# Minibinder interface with an alkyl hydroperoxide reductase subunit C domain protein

The target was a bacterial alkyl hydroperoxide reductase subunit C/thiol-specific antioxidant domain-containing protein.

Target sequence: MKLPVPQTPSAKSYLGLTGEGSFAISQIKAQVVIIEIFNMYCSNCQREAPKVNELYRAVDKDPNLKGKIKIIGIGAGNTPLEAEVFRKNYQVPFPLFPDEDYAIHKAIGEVRTPFFICAKRNADGSLNVFHTNKGGFQAPAQFLKQIVTLSGL

Starting binder sequence: MSREEREREQAEIIAEFRRRFPELWGHENAEPIRLMEEEVLKLLEEGYSAESIKKQLERSLRYVRR

Structure prediction before any mutation:
């Protein structure tokens, strides 16, 4: 459940983090967090990357959603280098994190990639999962509309 | 290690993994070979051994074939 605090200032600012070391996903400053479980060598993840980037841009361009929905990727079994290679090759605009020992992947049931987890922040500061998506989503606009509806944004 | 030596070692590692994981190669828009080539070369440049790199790749690929 812990991830390394990004060393890139823009990634740290995007997530609303102020510390160093590691952080819990619940510390992300957002009302909804979308988590993509991916792997750099997964061909479906490679094909999905442009659509997830489009999802990010749809959120970023909508003044009613910008800052309220934030996206991260967790690379099941990937090293920090592998996550960075994927980020550069697909120009991913949101933070990607390694899961080098499969610890997070095992905790979520060893899902096939890509896999999406959508969580909403409660008033007490906790995150509750309200939606998951096995495999890629169809259209970014439809997926975003579904997330907005289910989360009550 | 010279640049030529790194490129030769890279190619040998890639050839091995292409044989072992052929199902990952297929479509032009899904390019695990290019990504693996980039990672392997970077690790060789950082001084990792071919054996260490192969073990890392095997770990990264554990669930991809499923």
């Amino acid at each position: 459940m812990k991830l390394p605090v990004p060393q890139t200032p823009s990634a740290k600012s995007y997530l609303g983090l102020t510390g160093e070391g590691s952080f819990a996903i619940s510390q992300i400053k957002a009302q909804v967090v979308i988590i993509e479980i991916f792997n750099m060598y997964c061909s479906n993840c490679q094909r999905e990357a442009p659509k997830v980037n489009e999802l990010y841009r749809a959120v970023d361009k909508d003044p009613n959603l910008k800052g309220k929905i934030k996206i991260i990727g967790i690379g099941a079994g990937n090293t920090p280098l592998e996550a960075e290679v994927f980020r550069k090759n697909y120009q991913v605009p949101f933070p990607l994190f390694p899961d080098e020992d499969y610890a997070i992947h095992k905790a979520i049931g060893e899902v096939r990639t890509p896999f999406f987890i959508c969580a909403k922040r409660n008033a007490d500061g906790s995150l509750n999962v309200f939606h998951t998506n096995k495999g890629g989503f169809q259209a970014p606009a439809q997926f975003l509309k579904q997330i907005v509806t289910l989360s009550g944004l | 290690m010279s640049r030529e030596e790194r490129e030769r070692e890279q190619a040998e590692i890639i050839a091995e993994f292409r044989r072992r994981f052929p199902e990952l190669w297929g479509h032009e828009n899904a390019e695990p070979i290019r990504l693996m080539e980039e990672e392997v070369l970077k690790l060789l440049e950082e001084g990792y051994s071919a054996e260490s790199i192969k073990k890392q790749l095997e770990r990264s690929l554990r669930y991809v074939r499923r």

All structures and changes in binding described here were predicted by a computational model, and none was measured.

## Binder helices 3 and 4 and nearby positions

Step 1, Lys42Arg, changed a helix 3 lysine that rested against target Leu81. The mutation was expected to hurt binding relative to the starting design, which remained the parent sequence. The variant could not be placed reliably on the target, so why keeping the positive charge was not enough remained unclear.

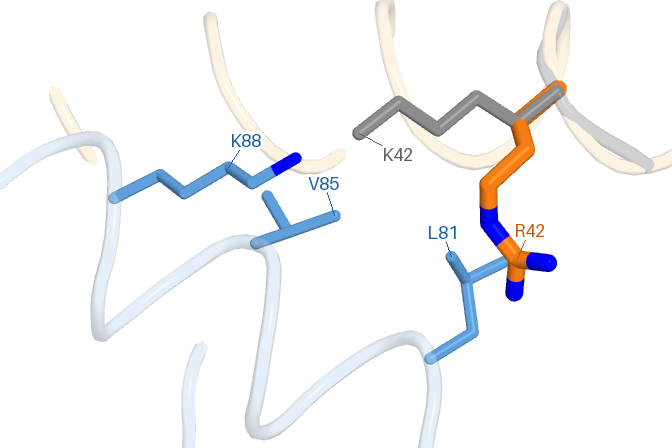
Lys42Arg is overlaid on the parent pose, with the old side chain in gray, the new one in orange and target Leu81, Val85 and Lys88 in blue. Only one of the repeated predictions is pictured each time, with dashes for its possible hydrogen bonds; the text follows the consensus of the predictions, so the two can differ.

In step 2, Tyr63Ala removed a ring just beyond helix 4 that lay against target Tyr102, His105 and Glu110 and hydrogen-bonded to Glu110. This was expected to hurt. No dependable pose emerged, but a methyl group probably could not cover the same surface.

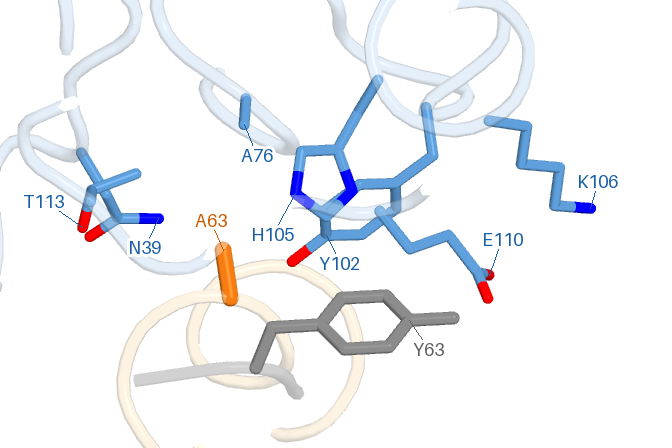
Tyr63Ala is shown with target Tyr102, His105 and Glu110.

Leu35His, in step 3, replaced a helix 3 leucine nestled among target Met40, Gln46, Val85 and Asn89. Predicted binding suffered. The histidine's contacts were uncertain, though a polar ring may have been a poor match for the methionine and valine.

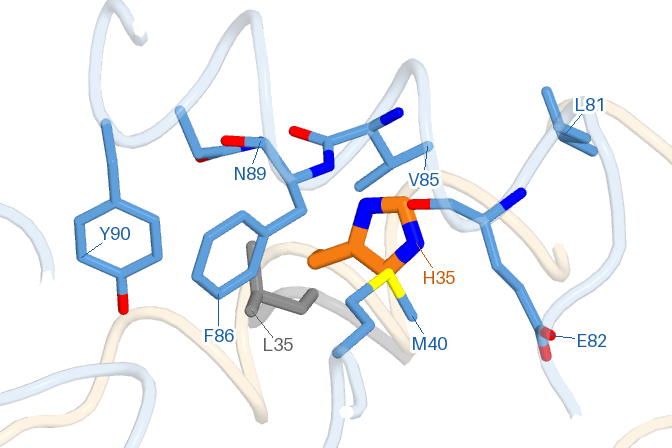
Leu35His is overlaid on the parent pose near target Met40, Val85 and Asn89.

Step 4 tested Leu61Lys on helix 4, where the leucine touched target Tyr41. The model expected it to hurt and left the binding pose unresolved. Putting a charge into a hydrophobic contact was a plausible cost.

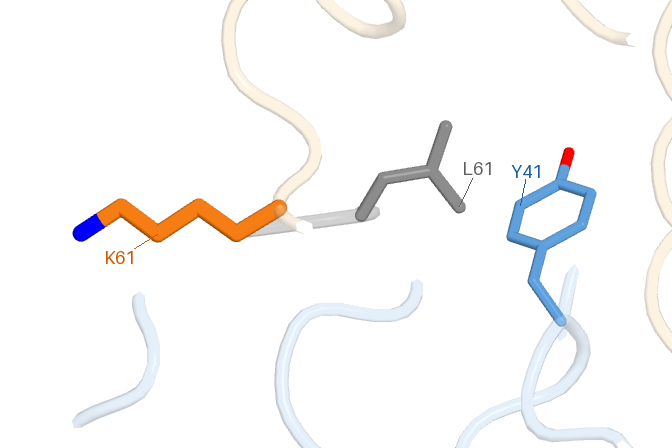
Leu61Lys is overlaid on the parent pose beside target Tyr41.

Ala30Trp, step 5, enlarged a helix 3 residue that had no consistent contact with the target. The added bulk was expected to hurt. Without a trustworthy complex, no contact could be blamed.

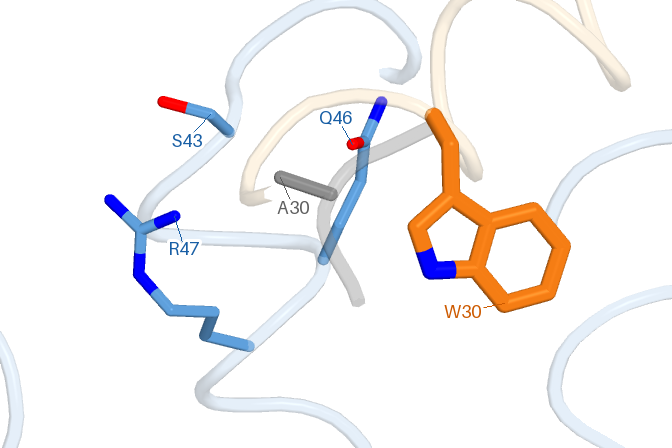
Ala30Trp is overlaid on the parent pose near target Ser43, Gln46 and Arg47.

In step 6, Arg62Trp exchanged a helix 4 arginine that leaned on target Tyr102. Weaker binding was predicted. The variant's placement was doubtful, giving no evidence that the indole could stack on the tyrosine.

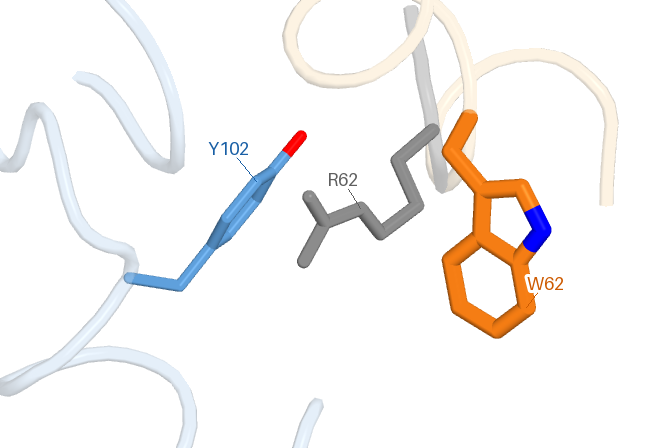
Arg62Trp is shown beside target Tyr102.

Step 7 introduced Glu31Tyr on helix 3, where the glutamate only grazed target Gln46 and Tyr90. It was expected to hurt, and the complex was too uncertain to show new contacts. The ring may have suited these neighbors less well than a flexible carboxylate side chain.

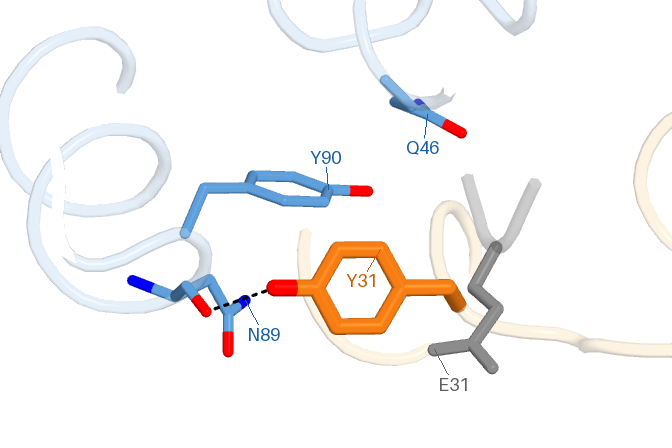
Glu31Tyr is shown with target Gln46, Asn89 and Tyr90.

Arg62Leu, step 8, put an aliphatic residue in place of the arginine against target Tyr102. The prediction was that it would hurt, and no clear pose was found. Since tryptophan also fared worse, arginine's reach or charge may have mattered more than hydrophobicity.

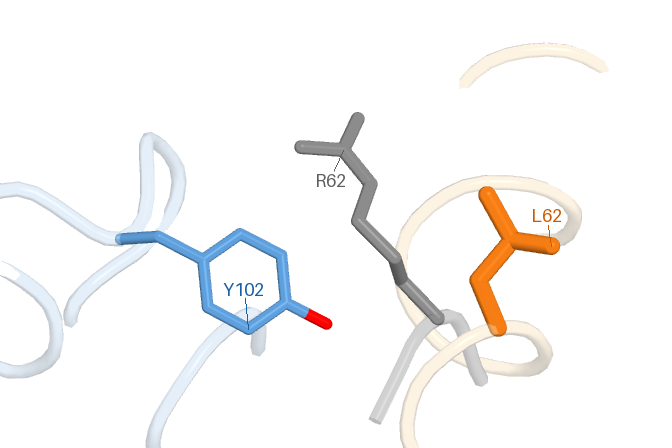
Arg62Leu is shown beside target Tyr102.

Step 9, Leu24Glu, altered a helix 2 leucine in marginal contact with target Tyr41. Binding was expected to suffer. The model gave no firm arrangement, but a charge here might have disturbed the binder's own packing.

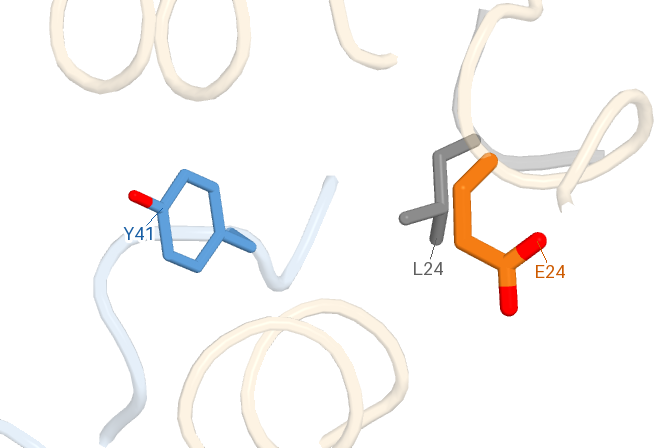
Leu24Glu is overlaid on the parent pose near target Tyr41.

## The surface around target Tyr41 and Glu82

In step 10, Glu39Trp replaced a helix 3 glutamate that hydrogen-bonded to target Tyr41 and touched Leu81 and the similarly charged Glu82. The mutation was expected to hurt, leaving the starting design as the parent sequence. No reliable contacts could be assigned, though the indole's bulk may have outweighed any relief of charge repulsion.

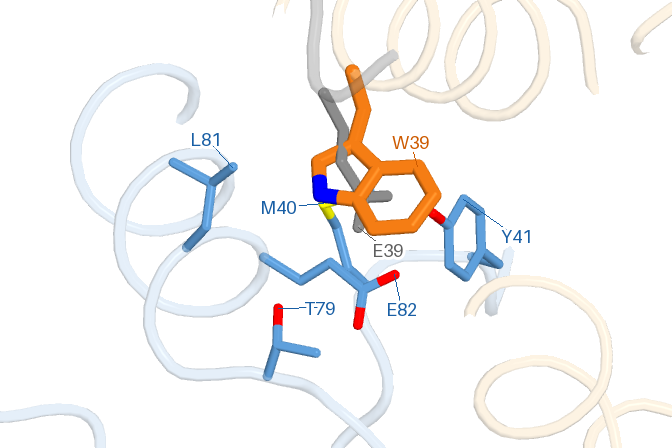
Glu39Trp is shown with target Met40, Tyr41, Leu81 and Glu82.

Step 11, Pro32Ser, changed a helix 3 proline that only brushed target Tyr41 and Gln46. It was expected to help greatly, and the variant became the parent sequence. The serine lay against target Tyr41 and hydrogen-bonded to its backbone and to Gln46. Binder Glu31 gained contact with target Gln46 and a hydrogen bond to Tyr90. Target Tyr41 also met binder Leu35, while losing its hydrogen bond to binder Glu39. A small hydroxyl group probably supplied bonds that proline could not, and removing the ring may have let the helix settle.

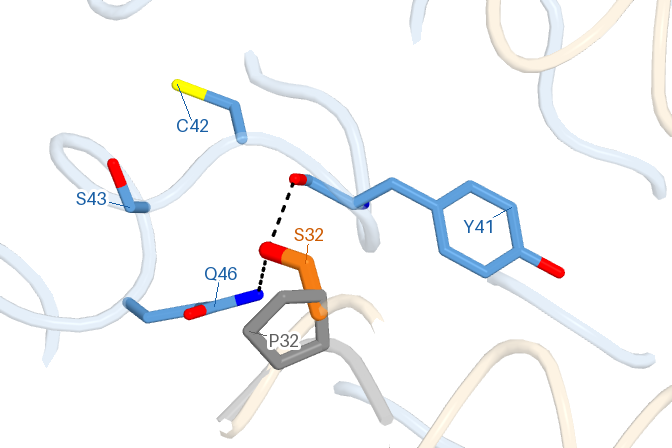
Pro32Ser is shown with target Tyr41, Cys42, Ser43 and Gln46.

Ser60Asp, step 12, replaced a helix 4 serine that touched target Tyr41 and hydrogen-bonded to Glu82, to the Gly77 backbone and, through its own backbone, to Asn39. This was expected to hurt badly and was not kept. No credible pose resulted, but aspartate would probably have crowded the site and repelled target Glu82.

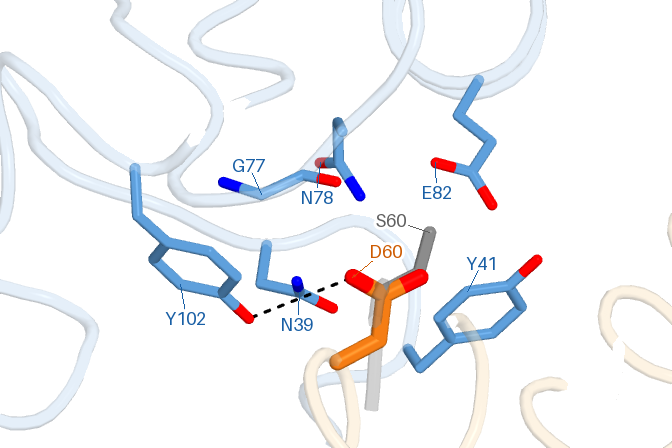
Ser60Asp is shown with target Asn39, Tyr41, Gly77 and Glu82.

In step 13, Glu39Leu removed the binder carboxylate that still sat against the negative charge of target Glu82. The model expected it to help, so it joined Pro32Ser in the parent sequence. Leucine fitted against target Met40, Leu81 and Glu82. Binder Arg34 gained a hydrogen bond to target Asn89, and binder Leu35 traded target Tyr41 for Gln46 and Asn89. The likely benefit was hydrophobic contact in place of repulsion, without tryptophan's size.

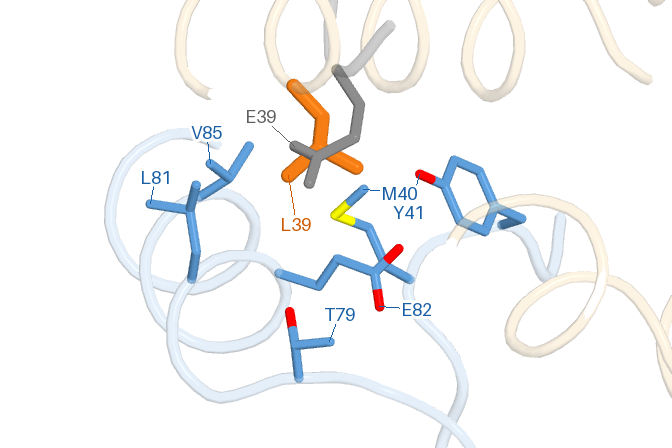
Glu39Leu is shown with target Met40, Leu81 and Glu82.

Step 14, Glu28Leu, altered a binder loop residue that skimmed target Ser43. It was expected to help and was carried forward. The leucine made only glancing contact with target Tyr41. Binder Asn29 gained a hydrogen bond to target Gln46, while binder Tyr63 lost both its packing and its hydrogen bond with target Glu110. The leucine's own contacts did not explain the gain, which may have come from a shift in the loop.

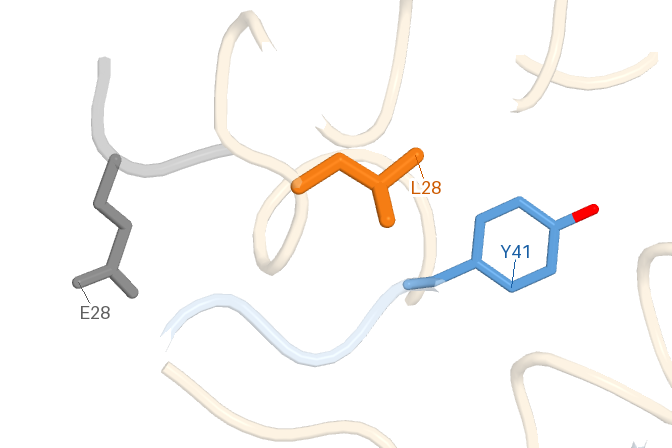
Glu28Leu is shown near target Tyr41, with the earlier binder overlaid on the new pose.

Ser60Asn, step 15, put a neutral amide in place of the serine that lay against target Tyr41 and bonded to Asn39, Gly77, Glu82 and, in this parent sequence, Tyr102. A large loss of binding was predicted, and serine stayed. Asparagine held on to only target Glu82. Binder Arg59 lost its hydrogen bonds to target Glu100 and Tyr102, binder Leu39 left target Met40, and binder Lys42 approached the like charge of target Lys88. Together with aspartate, this suggested a site too tight for a larger side chain, whatever its charge.

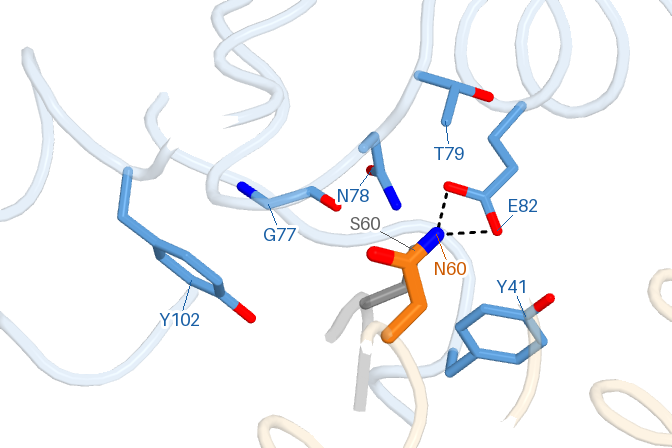
Ser60Asn is shown with target Tyr41, Gly77, Glu82 and Tyr102.

## The target segment from Thr79 to Tyr90

Step 16, Gln56Ser, shortened a helix 4 side chain resting on target Thr79. It was expected neither to help nor to hurt, and the parent sequence stood. Serine scarcely reached Thr79, while binder Arg59 gained packing against target Glu100. The glutamine's contact was probably minor or easily offset.

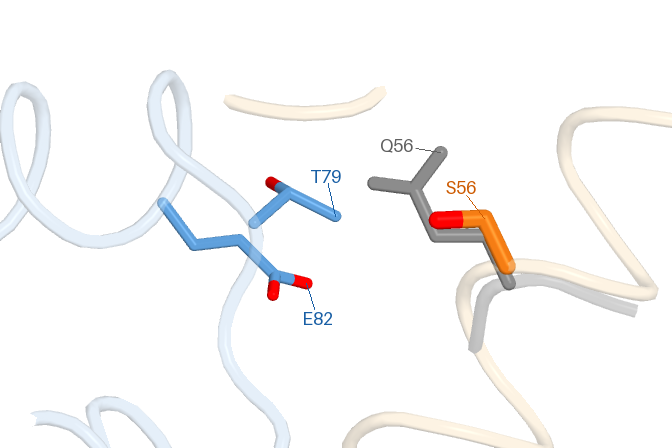
Gln56Ser is shown with target Thr79 and Glu82.

In step 17, Leu39Met exchanged the leucine lying against target Met40, Leu81 and Glu82. Predicted binding was about the same, so leucine was retained. Methionine kept those contacts and added target Val85, but binder Arg59 lost its hydrogen bond to the target Glu100 backbone. Either hydrophobic chain seemed to fill the site adequately.

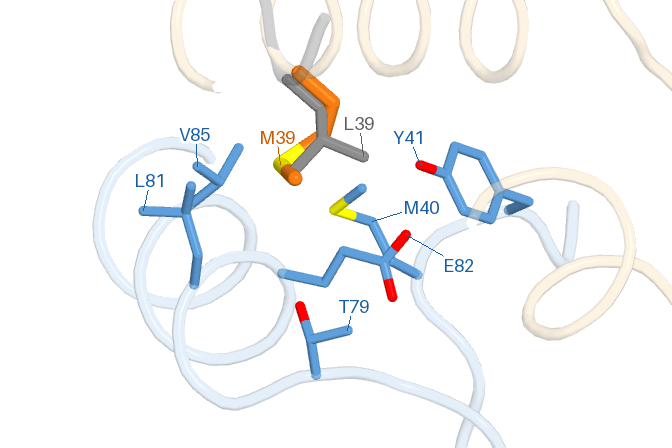
Leu39Met is shown with target Met40, Leu81, Glu82 and Val85.

Glu31Val, step 18, replaced the glutamate that now pressed against target Gln46 and Tyr90 and hydrogen-bonded to the tyrosine. It was expected to hurt severely and was set aside. Valine touched only target Gln46, and binder Leu35 lost its contact with that residue. As tyrosine had also fared worse here, the position probably needed glutamate's particular reach and hydrogen-bond acceptor.

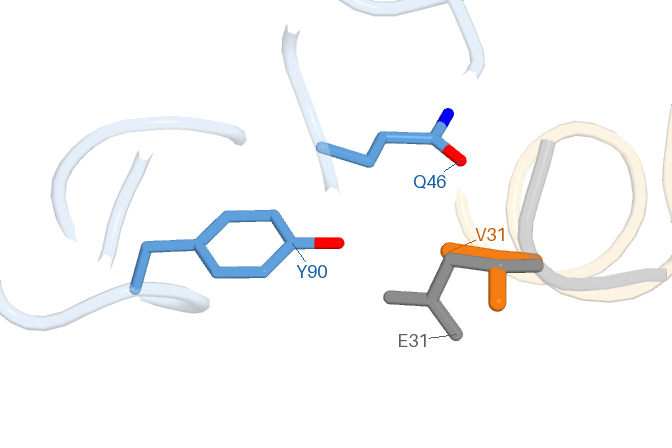
Glu31Val is shown with target Gln46 and Tyr90.

Step 19, Leu39Tyr, placed an aromatic ring where leucine met target Met40, Leu81 and Glu82. It was expected to make little difference and was not adopted. Tyrosine gave up Met40, kept Leu81 and Glu82, and hydrogen-bonded to target Thr79. The backbone of binder Arg66 gained a bond to target Arg112, while binder Arg59 lost its bond to the target Glu100 backbone. These changes may have cancelled out. Tryptophan's poorer result could have reflected its larger ring or its different parent sequence.

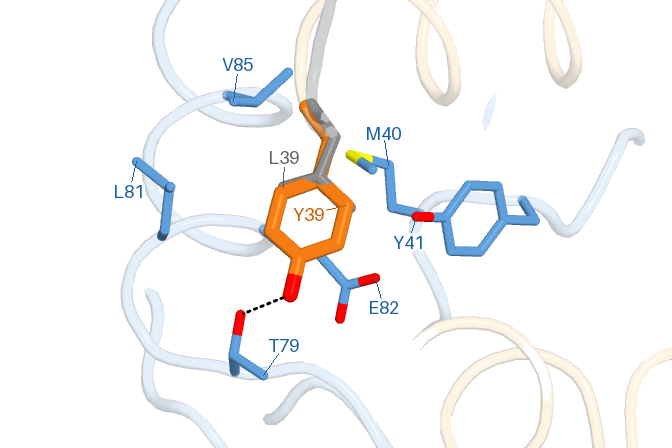
Leu39Tyr is shown with target Met40, Thr79, Leu81 and Glu82.

## The whole interface

The best design carried Glu28Leu/Pro32Ser/Glu39Leu. It was predicted to bind far better than the starting design, with a confidently modelled interface.

Final binder sequence: MSREEREREQAEIIAEFRRRFPELWGHLNAESIRLMEELVLKLLEEGYSAESIKKQLERSLRYVRR

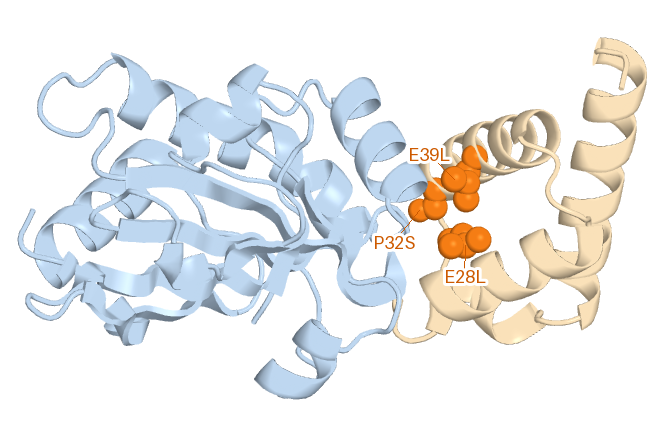
The final complex is shown with the target in pale blue, the binder in pale orange and the side chains of Glu28Leu/Pro32Ser/Glu39Leu as orange spheres.

On binder helix 3, the predictions favored polar residues followed by a hydrophobic face. Ser32 bonded to the target Tyr41 backbone and Gln46, Glu31 reached target Tyr90, and Leu35 and Leu39 covered the patch around target Met40 and Leu81. Binder position 39 accepted leucine, methionine or tyrosine about equally, and loop position 28 preferred leucine to glutamate. On helix 4, the predictions strongly favored the small hydroxyl side chain of Ser60 beside target Gly77 and Glu82, whereas position 56 tolerated shortening. They also favored keeping binder Leu61 against target Tyr41, and binder Arg62 and Tyr63 against target Tyr102.

The clearest things to avoid in the binder were a larger residue at 60, valine in place of the carboxylate at 31, proline at 32 and an acid at 39 beside target Glu82. Polar replacements for Leu24, Leu35 or Leu61, tryptophan at 30 or 39 and arginine at 42 were also disfavored, although these were tried only on the starting design and gave no reliable structure to explain why.